Designing a minibinder against an ester cyclase

The target is an ester cyclase from Pseudomonadota.

Target sequence: MGGLPAFTEADFVLSKEKRAEITAGLTPVQAKMVEHWMDLHEVINRGDWDGMDAFFNTDTMTYDNPNRPDLGTYHVWKTSPQGLLKTFPPSVYRTLKAWGRGDDEICVLCHHHGKHTGGPYMGIQPTGNDLNVVWFSWLKFRNGKIDHIYSISDVYSMLIDVGVIEAPQPVDPYK

Starting binder sequence: MKTRAEYRAEYLEKLEELARLISDEGADREEIRELARDIFYFHFYYLGDDSPLFAKLRSVPAFFFGF

Folding the sequences together gives this model.
Amino acid sequence: MGGLPAFTEADFVLSKEKRAEITAGLTPVQAKMVEHWMDLHEVINRGDWDGMDAFFNTDTMTYDNPNRPDLGTYHVWKTSPQGLLKTFPPSVYRTLKAWGRGDDEICVLCHHHGKHTGGPYMGIQPTGNDLNVVWFSWLKFRNGKIDHIYSISDVYSMLIDVGVIEAPQPVDPYK
Amino acid sequence: MKTRAEYRAEYLEKLEELARLISDEGADREEIRELARDIFYFHFYYLGDDSPLFAKLRSVPAFFFGF
């Protein structure tokens, strides 16, 4: 039970109205990049791995995440959403908020939800627990496709959700 | 120790600060990466330097999914 509002299944689906809200205040070029990202999430959410390739400069794209320095290229990084779907189905990605930088970069605050029902993770057999990870990505586009991603993952919440660590209990200063 | 709610609020506040630095300021990439690195290590500060889990996480760095 994190500090964010509880997520419901209705919050996992982005309507046209929600997309307009997320892209409000962005330039037309920035909004198009954010729409590209949200369209990519729909492709990932249905497990369309071949359809995913069209969103990236697959030969040149690089991925930076301090947690996973080994994922540095597109095809290696692509194994992450595939693994999440296997381990935490239904594995739903969505965008919460977006910002723009110039005409070729965006930042996105995103949420992933799944249930630990698919397979073992970190030696822990499926628990049925919900996984809720909020992550941040900073993207650079080239020729209308994603060319670089820098990501920050919420490692602490992930460890709690899968049961590697326990959530801290509130301290009652008056007992 | 802070609650999970307090952790999440601080985490989100730091991410929005990073977003403003990137979007509003047009800051150079190294300045942005420095703040991003600090946010990444924020998780480990929450766990504490002497935590047995922190030592274990440093020894197995490739077990997190990349988002």
């Amino acid at each position: 039970m994190g500090g964010l509002p509880a997520f419901t299944e209705a919050d996992f689906v982005l309507s046209k109205e929600k997309r307009a809200e997320i892209t409000a205040g962005l330039t037309p070029v920035q909004a198009k990049m954010v729409e590209h990202w949200m369209d990519l999430h729909e492709v990932i959410n249905r497990g369309d791995w071949d359809g995913m390739d069209a969103f990236f400069n697959t030969d040149t794209m690089t991925y930076d995440n301090p947690n996973r320095p080994d994922l540095g290229t597109y095809h290696v990084w692509k194994t992450s959403p595939q693994g999440l779907l296997k381990t935490f189905p239904p594995s739903v990605y969505r965008t919460l908020k977006a910002w723009g930088r110039g005409d070729d970069e965006i930042c996105v605050l995103c949420h992933h939800h799944g249930k630990h029902t698919g397979g073992p993770y970190m030696g822990i057999q499926p628990t049925g627990n919900d996984l809720n990870v909020v992550w941040f990505s900073w993207l650079k586009f080239r020729n209308g496709k994603i060319d670089h991603i820098y990501s920050i993952s919420d490692v602490y919440s992930m460890l709690i959700d899968v049961g590697v660590i326990e959530a801290p209990q509130p301290v009652d200063p008056y007992k | 120790m802070k609650t999970r709610a307090e952790y999440r609020a601080e985490y989100l506040e730091k991410l929005e600060e990073l977003a403003r630095l990137i979007s509003d300021e047009g800051a150079d990439r190294e300045e942005i990466r420095e703040l991003a690195r600090d946010i990444f290590y924020f998780h480990f500060y929450y766990l504490g330097d002497d935590s047995p889990l922190f030592a274990k996480l440093r020894s197995v760095p490739a077990f997190f999914f990349g988002f």

Every structure and change in binding described here is computed, not measured.

1. Problem: What happens when the starting binder takes R8H, S23N and F67M? Solution: Predicted affinity falls sharply, so the starting binder remains the parent sequence. There, R8 hydrogen-bonds to target S157, and F67 nestles among target L84, H112, V133 and W135. The mutant cannot be placed reliably, and no single mutation can be blamed.

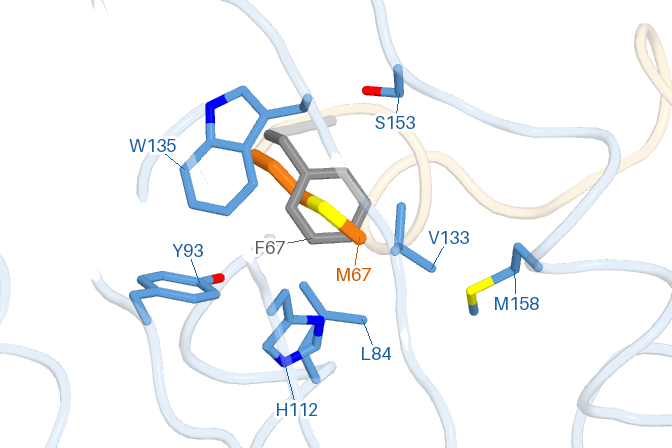
F67M near target L84, H112 and W135, with the old side chain gray, the new orange and target residues blue. The close-ups each come from a single predicted structure, whose polar contacts are dashed; the text counts only contacts that most of the models share.

2. Problem: How does the binder respond to R4Q, Y7T and G66D? Solution: Its predicted affinity falls. In helix 1, position 4 loses a salt bridge to target D161, and position 7 a hydrogen bond to target D154. Loop residue D66 gains a salt bridge to target R68, which apparently does not compensate.

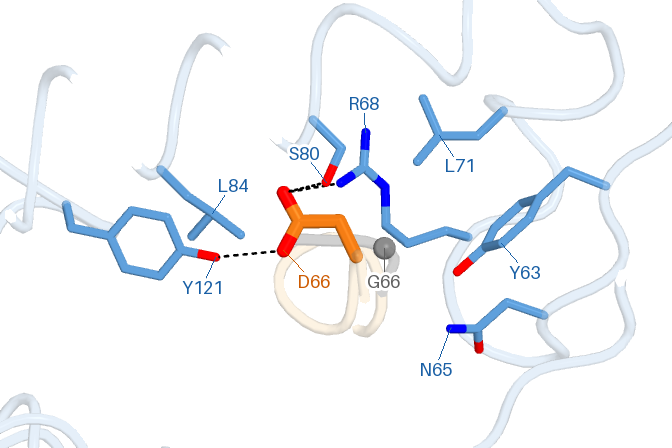
G66D with target R68 and S80.

3. Problem: What do M1L, A5N and L57Y do together? Solution: Predicted affinity holds about level, and the parent sequence stays. Position 1 still meets target P168, position 57 in helix 3 still meets target L159, and position 5 hardly engages either way.

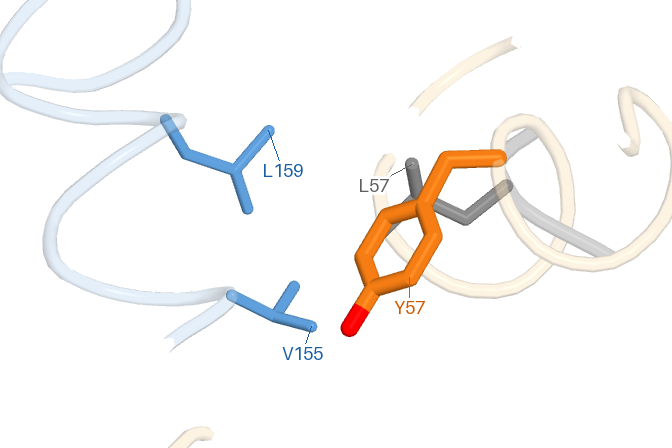
L57Y beside target V155 and L159.

4. Problem: What follows from L15M in helix 1? Solution: Predicted affinity falls. Methionine touches the same target residues, L109, F136 and I152, but binder A19 loses target F136 and binder R29 loses target W138. Leucine's less flexible shape may seat the helix better on this hydrophobic patch.

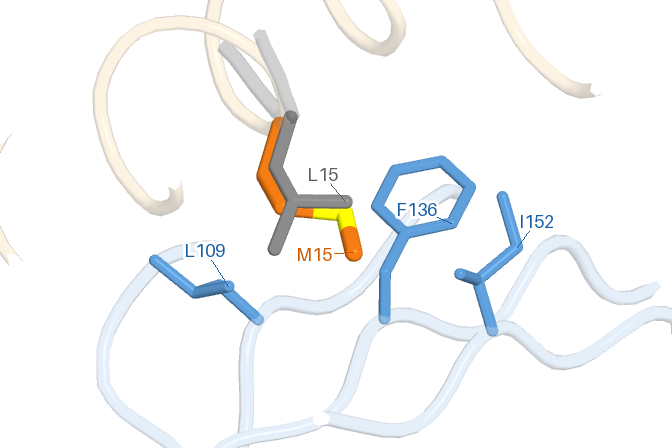
L15M against target L109, F136 and I152.

5. Problem: How does R29P in helix 2 fare? Solution: The design falls in predicted affinity. Arginine forms a salt bridge with target E105 and leans on target W138, whereas proline keeps no lasting contact. Lacking a backbone amide hydrogen, proline may also disturb the helix.

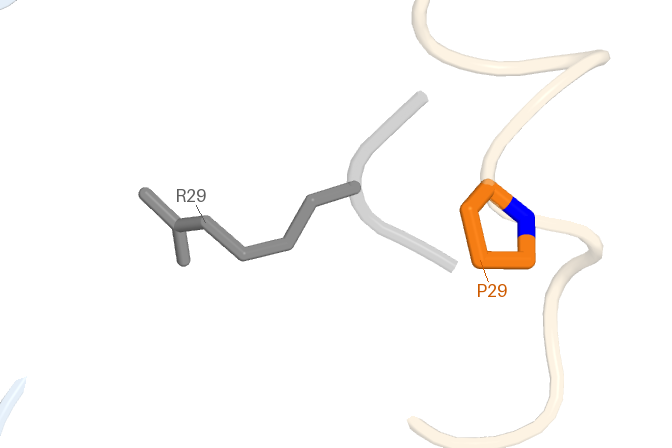
R29P, with the old binder laid onto the new pose and no target residue near enough to draw.

6. Problem: What comes of R4Q, L12I and A19G, all in helix 1? Solution: Predicted affinity rises, and this design becomes the parent sequence. Q4 replaces the salt bridge to target D161 with a hydrogen bond, I12 keeps target L4 and V134 but loses L109, and G19 only grazes target W99 and F136. Binder E25 gains a hydrogen bond to the backbone of target G102, while binder Y11 switches its backbone partner from target V134 to S153. The helix may settle differently, but no mutation can be credited alone.

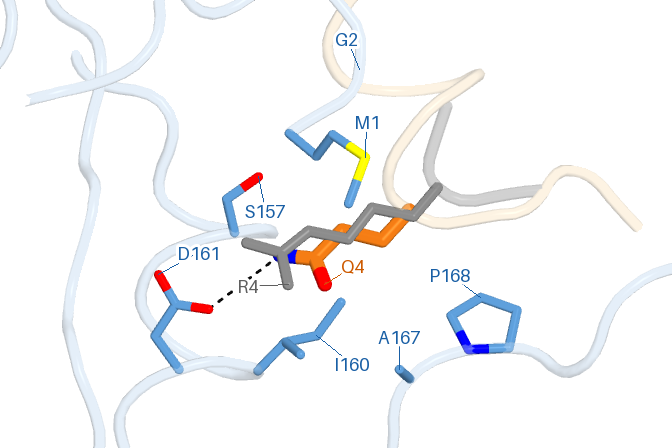
R4Q near target I160 and D161.

7. Problem: Where do M1Y, I12T and L15I lead? Solution: To a steep fall in predicted affinity. Position 1 moves from target P168 to P170, polar T12 gives up target L4 and V134, and I15 keeps target F136 but loses L109. Thinner hydrophobic packing along helix 1 is a plausible cause.

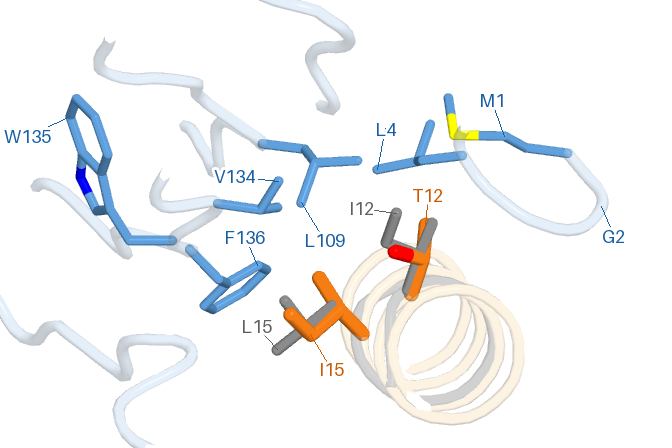
L15I and I12T with target L4, L109, V134 and F136.

8. Problem: What is the effect of F40Y in helix 2? Solution: Predicted affinity is essentially unchanged, and F40 stays. Either ring rests on target P66 and N67, and the added hydroxyl makes no new hydrogen bond across the interface.

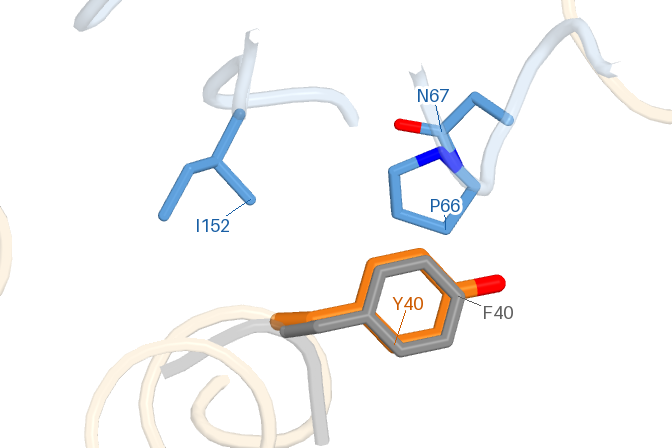
F40Y beside target P66, N67 and I152.

9. Problem: What if the binder takes G19Y, H43M and F65L? Solution: Predicted affinity falls a long way, and no dependable bound arrangement emerges. In the parent sequence, H43 contacts target V155 and Y156, and loop residue F65 fills a largely hydrophobic pocket including target L84, F88 and Y121. Leucine may underfill it, or Y19 may crowd target W99, but these effects cannot be separated.

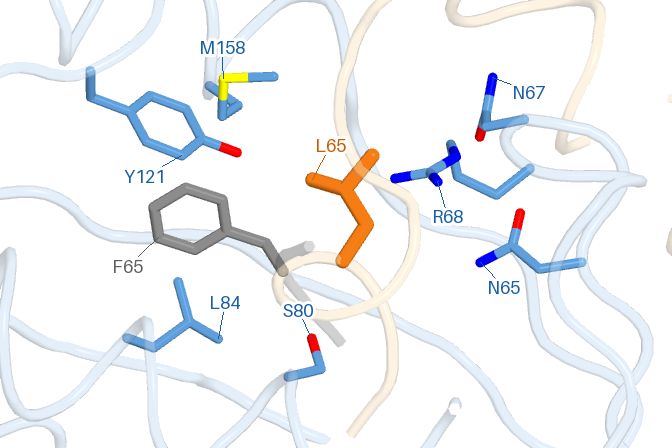
F65L laid onto the earlier design's pose, near target L84, Y121 and M158.

10. Problem: How do K2R, L15H and A27S change things? Solution: There is a large fall in predicted affinity. Position 2 has little contact before or after, and position 27 keeps its backbone hydrogen bond to target R101. H15 still meets target L109 and F136, so these contacts explain little, though burying a polar ring there may be costly.

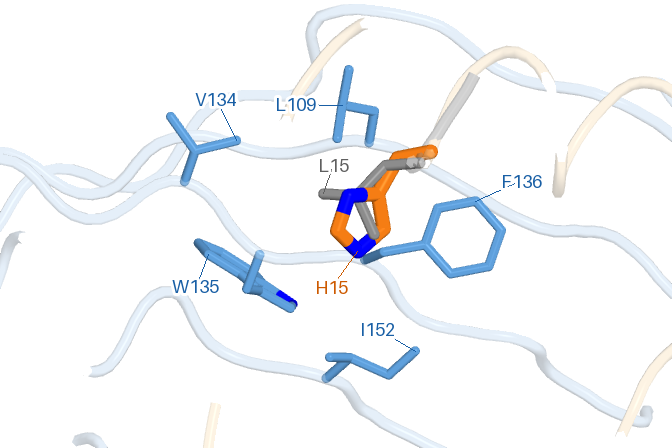
L15H against target L109 and F136.

11. Problem: What results from E16W, S23T and G66W? Solution: Predicted affinity falls steeply. In helix 1, W16 adds contacts with target M1 and L109, and T23 with target G100. Loop residue W66 reaches target Y121 and M158, while binder F65 loses M158 and binder E25 loses its bond to target G102. The bulky rings may displace well-seated neighbours.

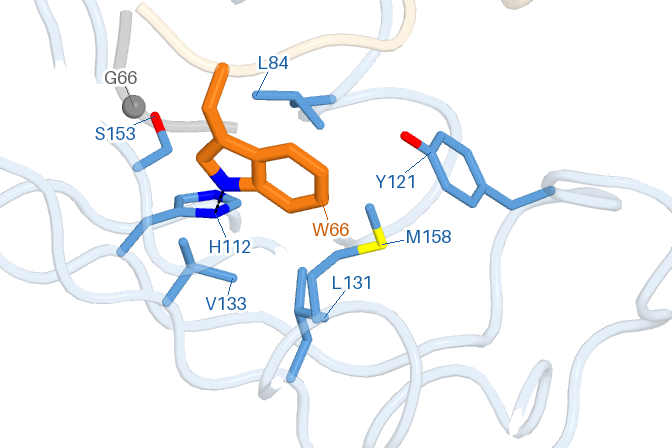
G66W near target Y121 and M158.

12. Problem: What does A36K in helix 2 do? Solution: Predicted affinity rises, and K36 joins the parent sequence. Alanine touches only target Y150, while lysine also reaches target W138, probably by laying its long hydrocarbon stem along the rings. Binder R29 also no longer sits close to target R101, which may ease repulsion between their positive charges.

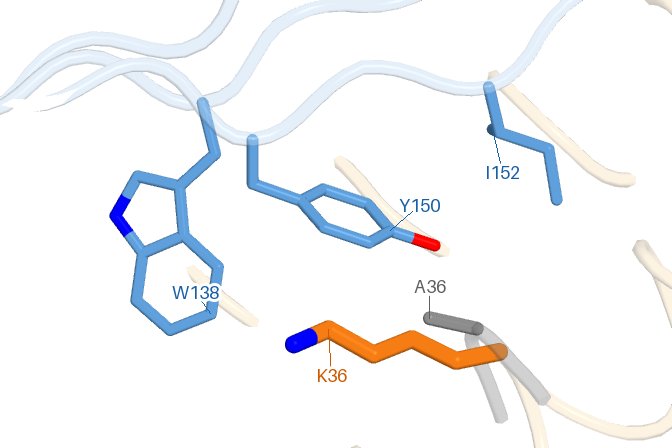
A36K with target W138 and Y150.

13. Problem: And Y46S, further along helix 2? Solution: Here predicted affinity falls. Tyrosine lies against target Y156, whereas little serine has no stable contact, and the binder shifts position. The aromatic pairing probably helps anchor this helix.

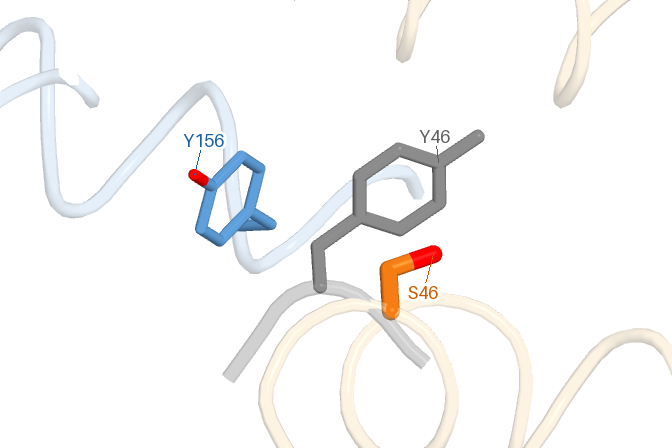
Y46S beside target Y156.

14. Problem: How does S23A in helix 1 compare? Solution: Predicted affinity scarcely moves, and S23 is retained. Both small residues touch target W99, suggesting that the hydroxyl contributes little.

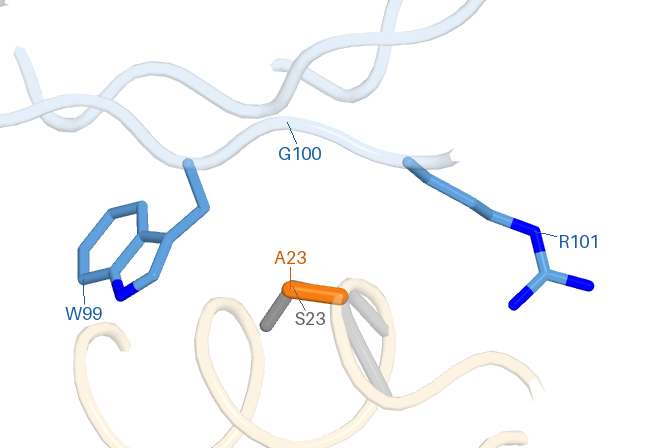
S23A near target W99, G100 and R101.

15. Problem: What does L15M do in the present parent sequence? Solution: Once again, predicted affinity falls. Methionine keeps target L109 and F136 and adds W135, I152 and S153, but binder Y11, K36 and L53 lose target V134, W138 and V164, respectively. Extra contacts at one position can apparently cost the fit elsewhere.

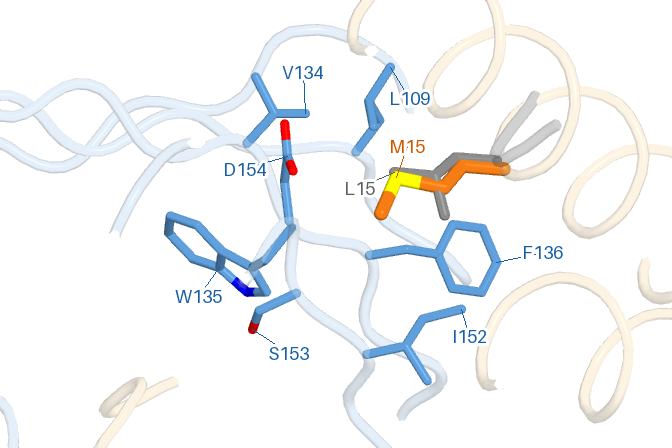
L15M among target L109, W135, F136, I152 and S153.

16. Problem: What about L18Y in helix 1? Solution: The mutation brings a fall in predicted affinity. Both side chains meet target F136, but binder Y7, Y11 and K36 lose packing against target D154, V134 and W138, respectively. The larger ring may nudge the helices out of place.

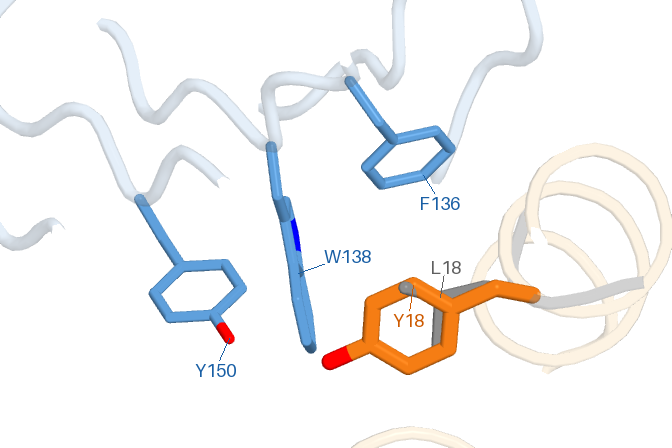
L18Y with target F136, W138 and Y150.

17. Problem: How does R8Q in helix 1 turn out? Solution: Predicted affinity falls. Arginine touches target L4 and hydrogen-bonds to the backbone of target N132, while glutamine bonds to target S157 instead. Arginine's reach or charge seems to suit this site better.

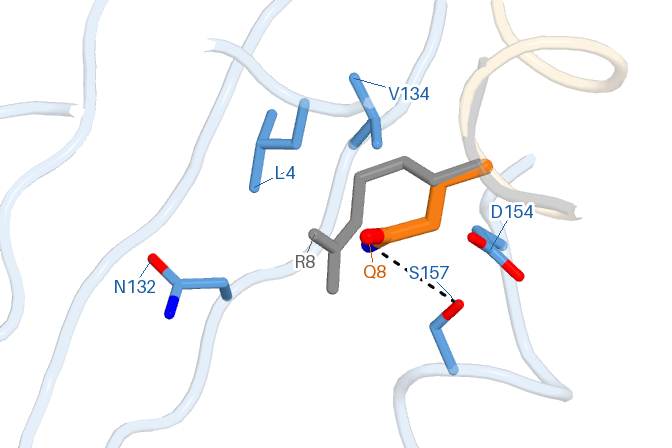
R8Q near target L4, N132 and S157.

18. Problem: What happens with F40Y, H43Q and F64E? Solution: Together they make predicted affinity fall. Y40 loses target I152, while Q43 gains hydrogen bonds to the target backbone at S153, V155 and Y156. Loop residue 64 abandons target N67, R68, V155, M158 and L159 for Y121. Trading hydrophobic packing for a charged side chain may be the cost, though F64E is not tested alone.

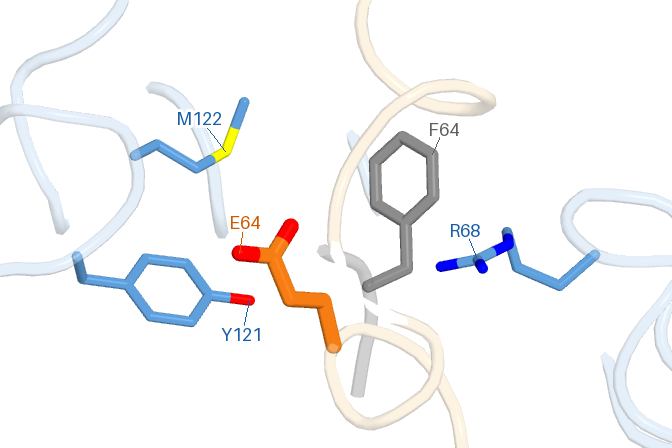
F64E near target R68, Y121 and M122, with the old binder laid onto the new pose.

The best overall is design 12, which carries R4Q, L12I, A19G and A36K and has a predicted affinity far above that of the starting binder.

Final binder sequence: MKTQAEYRAEYIEKLEELGRLISDEGADREEIRELKRDIFYFHFYYLGDDSPLFAKLRSVPAFFFGF

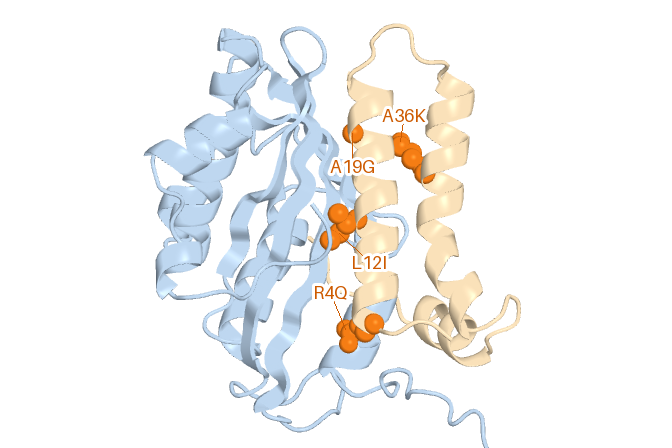
The whole final complex, target pale blue and binder pale orange, with side chains that differ from the start as orange spheres.

What does this target want from a binder? In helix 1, the predictions favor leucines at 15 and 18 against target F136, a hydrophobic residue at 12 near target V134, and arginine at 8, with Y11 bonding to the target backbone. Q4, I12 and G19 are supported only as a set. In helix 2, they favor lysine at 36 across target W138 and Y150, and an aromatic ring at 46 against target Y156. In the terminal loop, phenylalanines at 63, 64, 65 and 67 carry much of the modelled packing, although none is mutated alone.

The predictions tolerate alanine at binder position 23 and tyrosine at 40. They disfavor methionine at 15, tyrosine at 18, proline at 29, and the shorter glutamine at 8 or serine at 46. On the less direct evidence of combined mutations, they also argue against polar residues at 12 and 15, bulky rings at 19 and 66, and replacing the loop's phenylalanines.